# Designing a minibinder against a YceI family protein

The target is a YceI family protein from the Terrabacteria group.

Target sequence: MSVEGIWDLSISTPIGRIKAVIDLRREGGVLTGLAHGAGEEVPLGDVVLDSDRLTWHQAITKPLRLNLAFDVTVEGDTMKGTSKAGRLPASKVTGERRAVRAAAER

Starting binder sequence: DEEDEIDDEALARLSDEDKEQLLALYIANIHEEAINSKSRREKRRYFRRAVRVARRFSKRVLRRALRRLRNSNRSLRRFYKEILEEVQ

The two are predicted to dock like this:
């Protein structure tokens, strides 16, 4: 199963949706990723693909310090699952993969 | 205009500390959308949505969320201060 590409994520919270972008890649056969935001790219942690289940962690330091854990199921160019941010309740997550030409931009 | 429903029951279950975190995160995210938007009209829409959300929080939570953003960039801090002016 191929999960590489740029993914636009939507995270449902009690006060509205939060948008995020990640870039999933394989480097030397190892699945890795980057989170984009605020003009920066921050590495994802512990990116694991098991069948159609994809999990990873993100450490946010701005504007505040939070550790995020994502646990999603991938189907084609969509993903859905949950995200857990610190002590906040788990939130529903959906994601859409961008068109292939964005992945060729390296 | 599309709207994200506010789940007041879920919000009420959060501690003040969790409300502060959620609000700060949401405002930072909305700010990023606003600065990346291509039109003044969309920028105003993001701002108005942020104000509507902020009105659902107590003055104490609003003040403490501002403190949580003290290490953020000036654009974000200014954006939030403008929201607070519009709220009261």

All structures and effects on binding described here are a prediction model's plausible estimates, not measurements.

## The strand around target R17 and the loop at A38

The first variant is E3→D, in the binder's N-terminal loop, where E3 has no steady contact with the target. Predicted binding is unchanged, so the starting design remains the running best. D3 only grazes target R17, and shortening this peripheral acid seems to matter little.

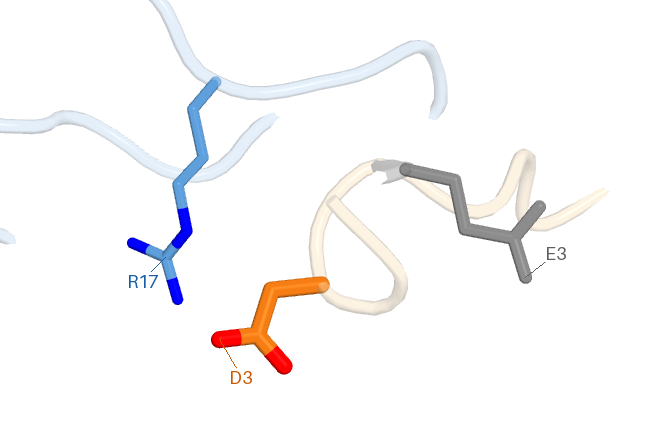
E3→D near target R17, with the old binder laid onto the new pose, the old side chain gray, the new one orange and target residues blue. Dashes in these pictures mark polar contacts in a single prediction; only those that persist from model to model count as bonds in the text.

Next comes D4→L + L69→S. Binder D4 rests on target G16 and hydrogen-bonds to the R17 backbone, while L69, in helix 4, lies against target P63. The pair has no clear predicted effect and is set aside. L4 trades the hydrogen bond for packing on S12, G16 and R17, and S69 nearly loses P63. These contacts may be dispensable, or gains and losses may cancel.

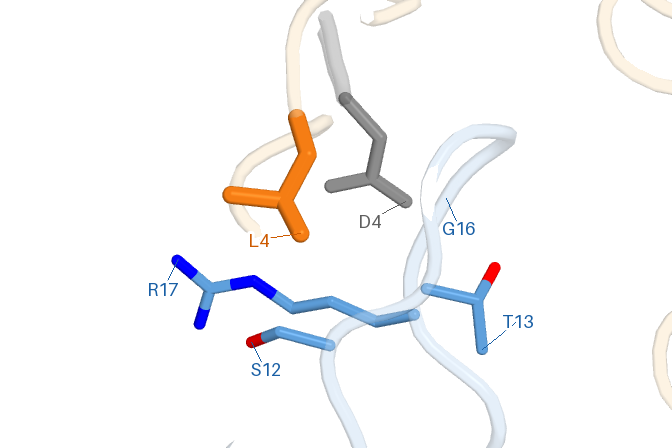
D4→L with target S12, T13, G16 and R17.

In E32→K + F57→W, the helix 2 glutamate being replaced hydrogen-bonds to the backbone of target A38, and the loop phenylalanine sits on target I15. This variant is predicted to weaken binding greatly and is dropped. K32 loses the bond and just brushes target H36 and G37, while W57 still meets I15. Lysine cannot accept a hydrogen bond as glutamate does, but the bulkier tryptophan could also be responsible.

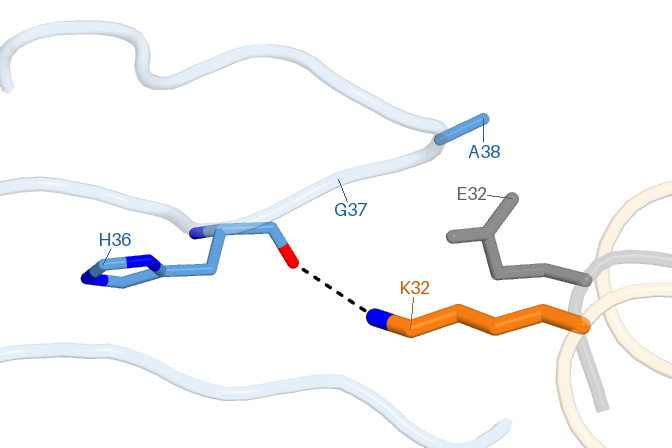
E32→K with target H36, G37 and A38.

## Helix 2 and the target's hydrophobic loops

D18→Q alters a helix 2 residue that lies against target L88. It is predicted to strengthen binding and becomes the running best. Q18 keeps L88 and adds a hydrogen bond to the backbone of target R87. Binder L25 also gains target P63 and L64, as binder S72 and L76 leave P63. A longer, uncharged side chain probably reaches the R87 loop more easily and suits the neighboring leucine better.

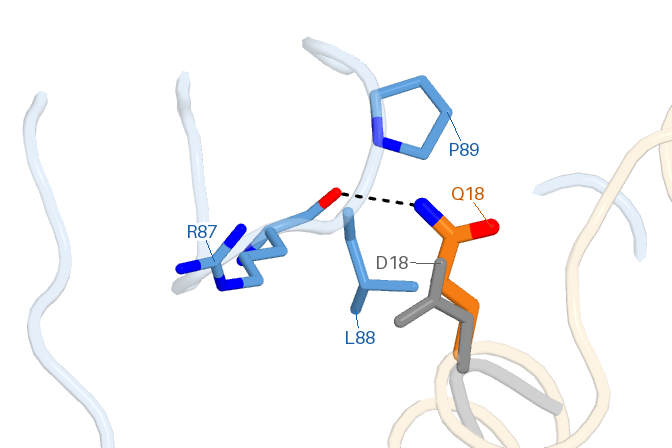
D18→Q with target R87, L88 and P89.

D7→W + L22→T changes two residues that meet target P14. Binder D7, in the N-terminal loop, packs there and makes a backbone-to-backbone hydrogen bond; L22, in helix 2, nestles among target T13, P14, I15 and L88. Binding is predicted to weaken sharply, and neither edit is kept. The complex cannot be placed reliably, so there are no new contacts to read. A small, polar threonine may underfill the hydrophobic site, or tryptophan may disturb the loop.

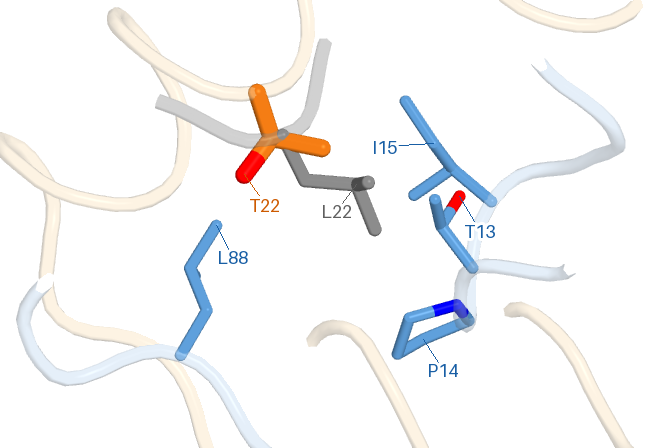
L22→T with target T13, P14, I15 and L88.

With Q21→A + E42→A, the binder gives up a helix 2 glutamine resting on target L64 and a helix 3 glutamate with no steady target contact. The prediction hardly moves, and the running best stands. A21 only skims target L64 and L88, and A42 stays clear, suggesting that the Q21 packing contributes little.

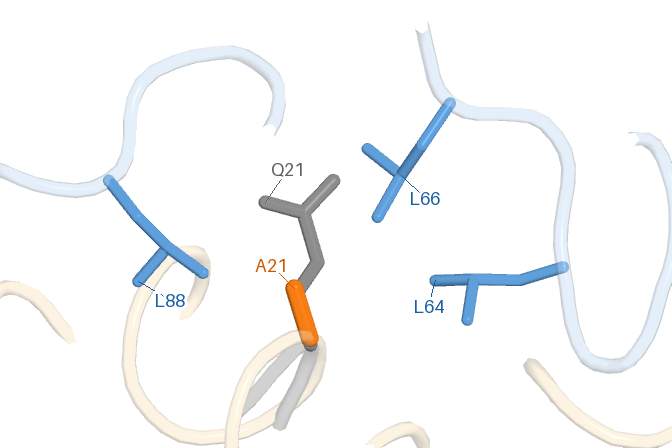
Q21→A with target L64, L66 and L88.

A24→T enlarges a helix 2 residue that grazes target P63 and L64. Binding is predicted to stay level, so the edit is left behind. T24 does pack on both, but binder L69 loses P63, perhaps offsetting the gain.

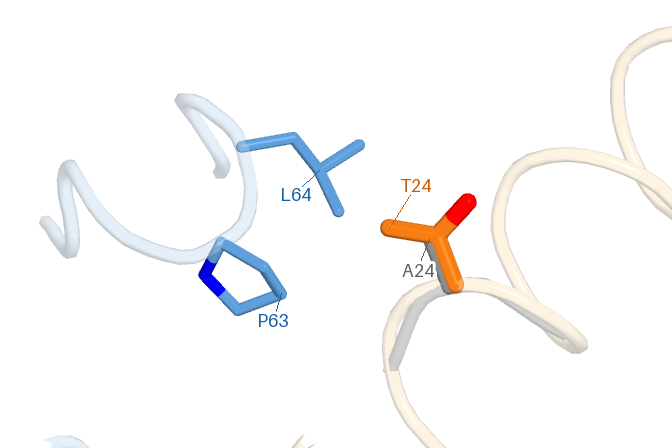
A24→T with target P63 and L64.

Both edits in Q18→A + A28→I fall in helix 2. Q18 bonds to the target's R87 backbone and packs on L88, and A28 sits against target P63. Together they are predicted to weaken binding and are discarded. A18 scarcely reaches R87 or L88, although binder E17 and Q21 pick up R87. I28 covers P63 and L64, while binder Q21 loses L64 and L25 loses P63. Lost reach at 18 and crowding at 28 are both plausible causes.

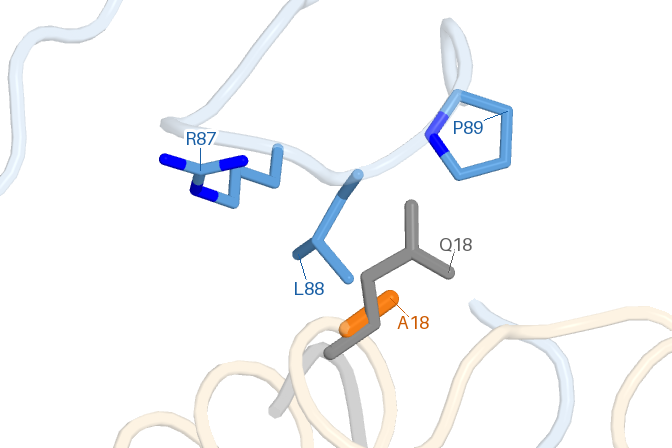
Q18→A with target R87, L88 and P89.

L22→W + L25→I replaces two leucines on the same face of helix 2. L22 contacts target T13, P14, I15 and L88, and L25 contacts target P63, L64 and L66. Weaker binding is predicted, so both leucines stay. W22 keeps the same partners, but I25 loses P63, and binder L11 slips off I15 amid some new packing elsewhere. Shape probably matters here as well as hydrophobicity, though neither edit can be singled out.

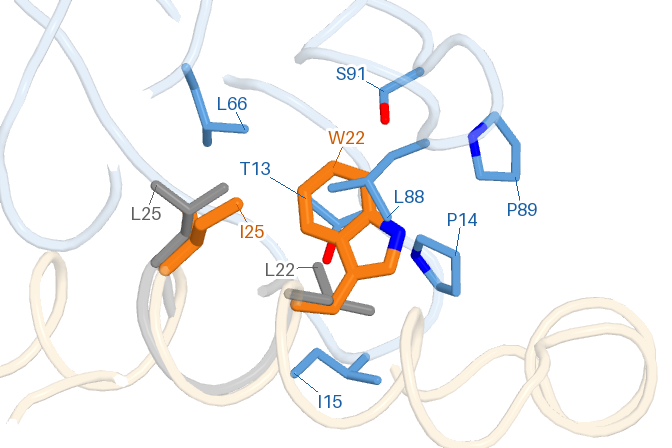
L22→W + L25→I with target T13, P14, I15, L66, L88, P89 and S91.

## The binder's outer surface and the target's R17–K19 strand

E86→A removes a charge from helix 5, at a position with no steady target contact. Predicted binding holds steady, and the edit is not adopted. A86 is likewise out of reach of the target.

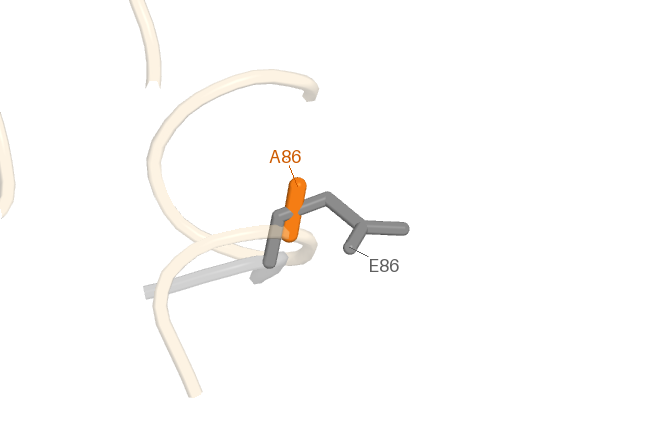
E86→A, with no target residue close enough to draw.

E42→A now appears alone, again replacing the helix 3 glutamate that has no lasting hold on the target. It makes no appreciable predicted difference and is passed over. Alanine forms no steady contact either.

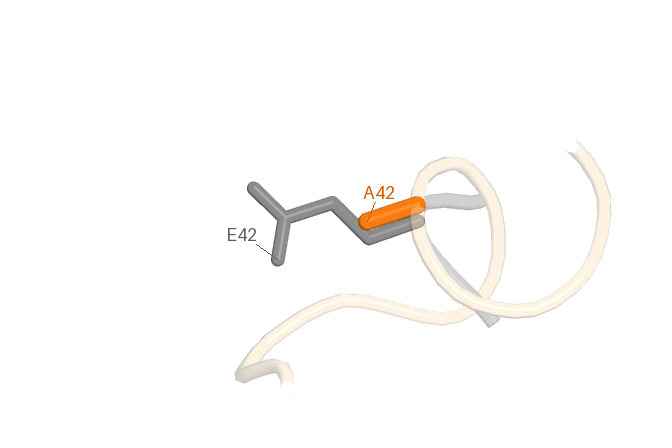
E42→A, with no target residue near enough to show.

E3→D returns, this time on the Q18 design, where E3 lightly touches target R17. The predicted result is a tie, leaving the running best in place. D3 brushes target G16 and R17, apparently too loosely to matter.

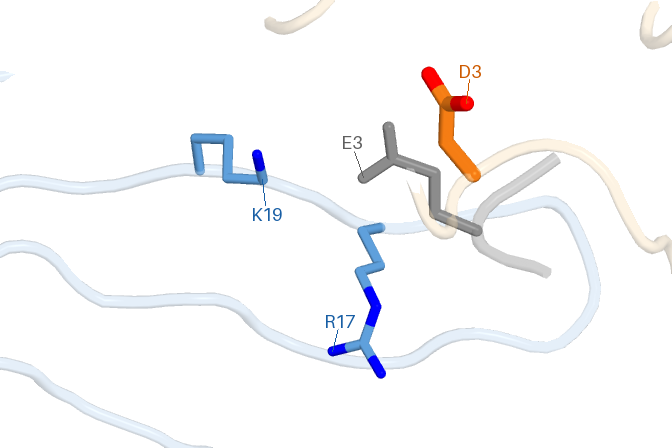
E3→D with target R17 and K19.

In E33→R + R68→V, the helix 2 glutamate only grazes target K19, and the helix 4 arginine only grazes target P63 and L64. The pair is predicted to strengthen binding, and both edits join Q18 in the running best. R33 hydrogen-bonds to the target's R17 backbone and packs along K19, V68 settles on L64, and binder E32 engages target G37 and A38. Arginine's reach may let it bond to the strand despite the positive charges nearby, while valine suits a nonpolar patch. Either edit, or both, could supply the gain.

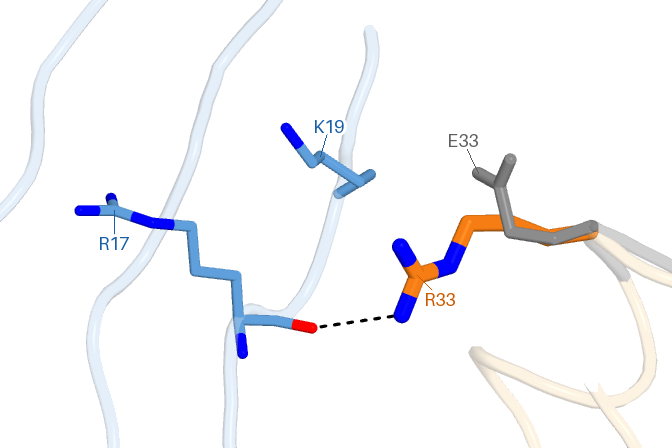
E33→R with target R17 and K19.

## Along helix 2

Q18→M replaces the glutamine that bonds to the target's R87 backbone and leans on L88. Binding is predicted to be much the same, and Q18 stays. M18 packs on both residues without the hydrogen bond, which suggests that a long, uncharged side chain matters more than the bond itself.

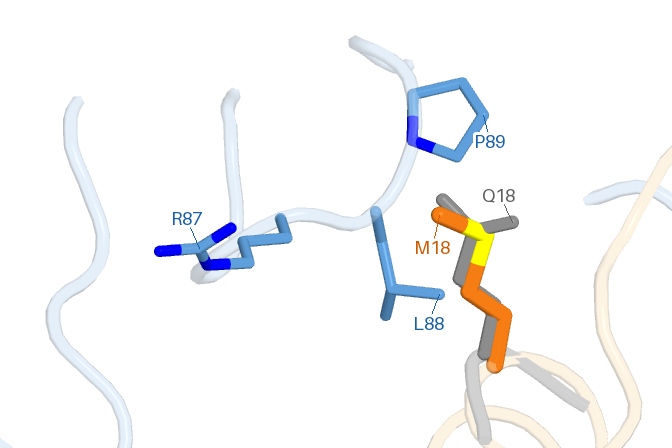
Q18→M with target R87, L88 and P89.

Next is E3→D + A24→V. In the running best, E3 hydrogen-bonds to the target's R17 backbone, and A24 skims target P63 and L64. The variant is predicted neither to strengthen nor to weaken binding and is not retained. D3 has no steady contact, and V24 packs on P63 and L64 while binder L25 loses both. As with threonine, extra bulk at 24 seems only to redistribute packing.

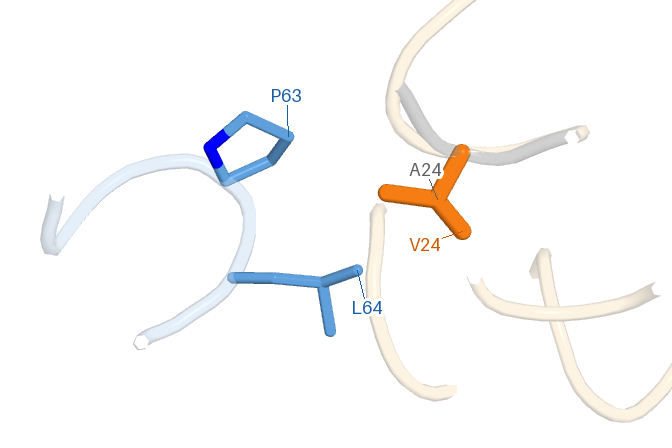
A24→V with target P63 and L64.

L23→M swaps a helix 2 leucine at the fringe of target I15. No real change in binding is predicted, so leucine remains. M23 makes the same glancing contact, probably too slight to count.

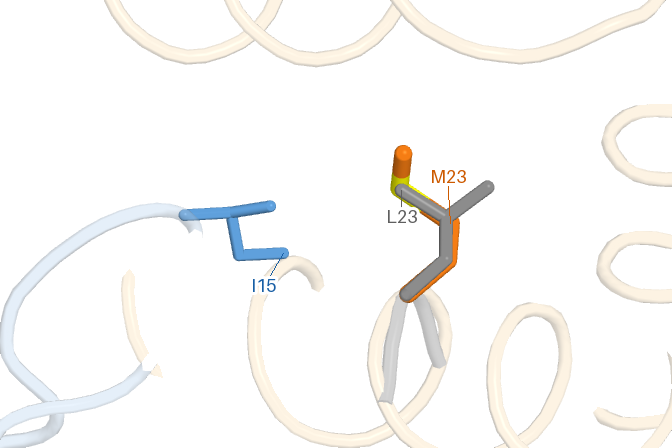
L23→M with target I15.

## What the target wants

The best design overall carries D18→Q + E33→R + R68→V. It is predicted to bind far more strongly than the starting design, with a confidently modelled interface.

Final binder sequence: DEEDEIDDEALARLSDEQKEQLLALYIANIHERAINSKSRREKRRYFRRAVRVARRFSKRVLRRALRVLRNSNRSLRRFYKEILEEVQ

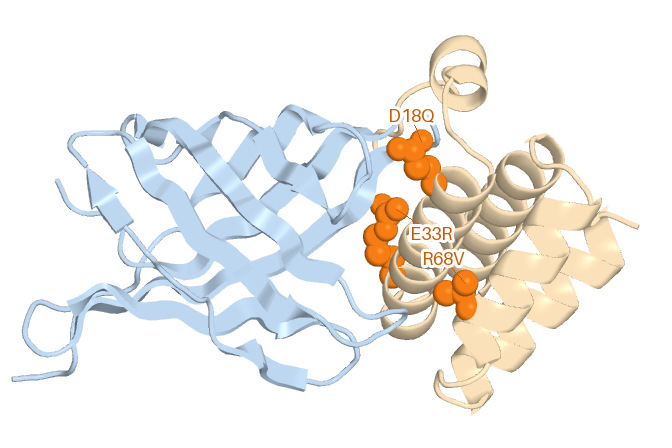
The final complex, with the target pale blue, the binder pale orange and side chains that differ from the start as orange spheres.

The predictions favor a hydrophobic center built on helix 2, with binder L22 against target T13, P14, I15 and L88, and L25 against target P63, L64 and L66. Binder I6, L11, Y26, V53 and F57 surround target I15, although none was edited alone.

Around that center, they favor a long, uncharged residue at binder position 18, either glutamine or methionine, and the pairing of R33 at the target's R17–K19 strand with V68 on its L64. Hydrogen bonds to the target backbone recur, from binder D7 to P14, N29 to K19 and E32 to A38.

The changes to avoid are known only as pairs: reshaping both central leucines, threonine at 22 with tryptophan at 7, lysine at 32 with tryptophan at 57, and alanine at 18 with isoleucine at 28. Extra bulk at 24 and the edits tried at peripheral positions 3, 23, 42 and 86 bring no predicted benefit.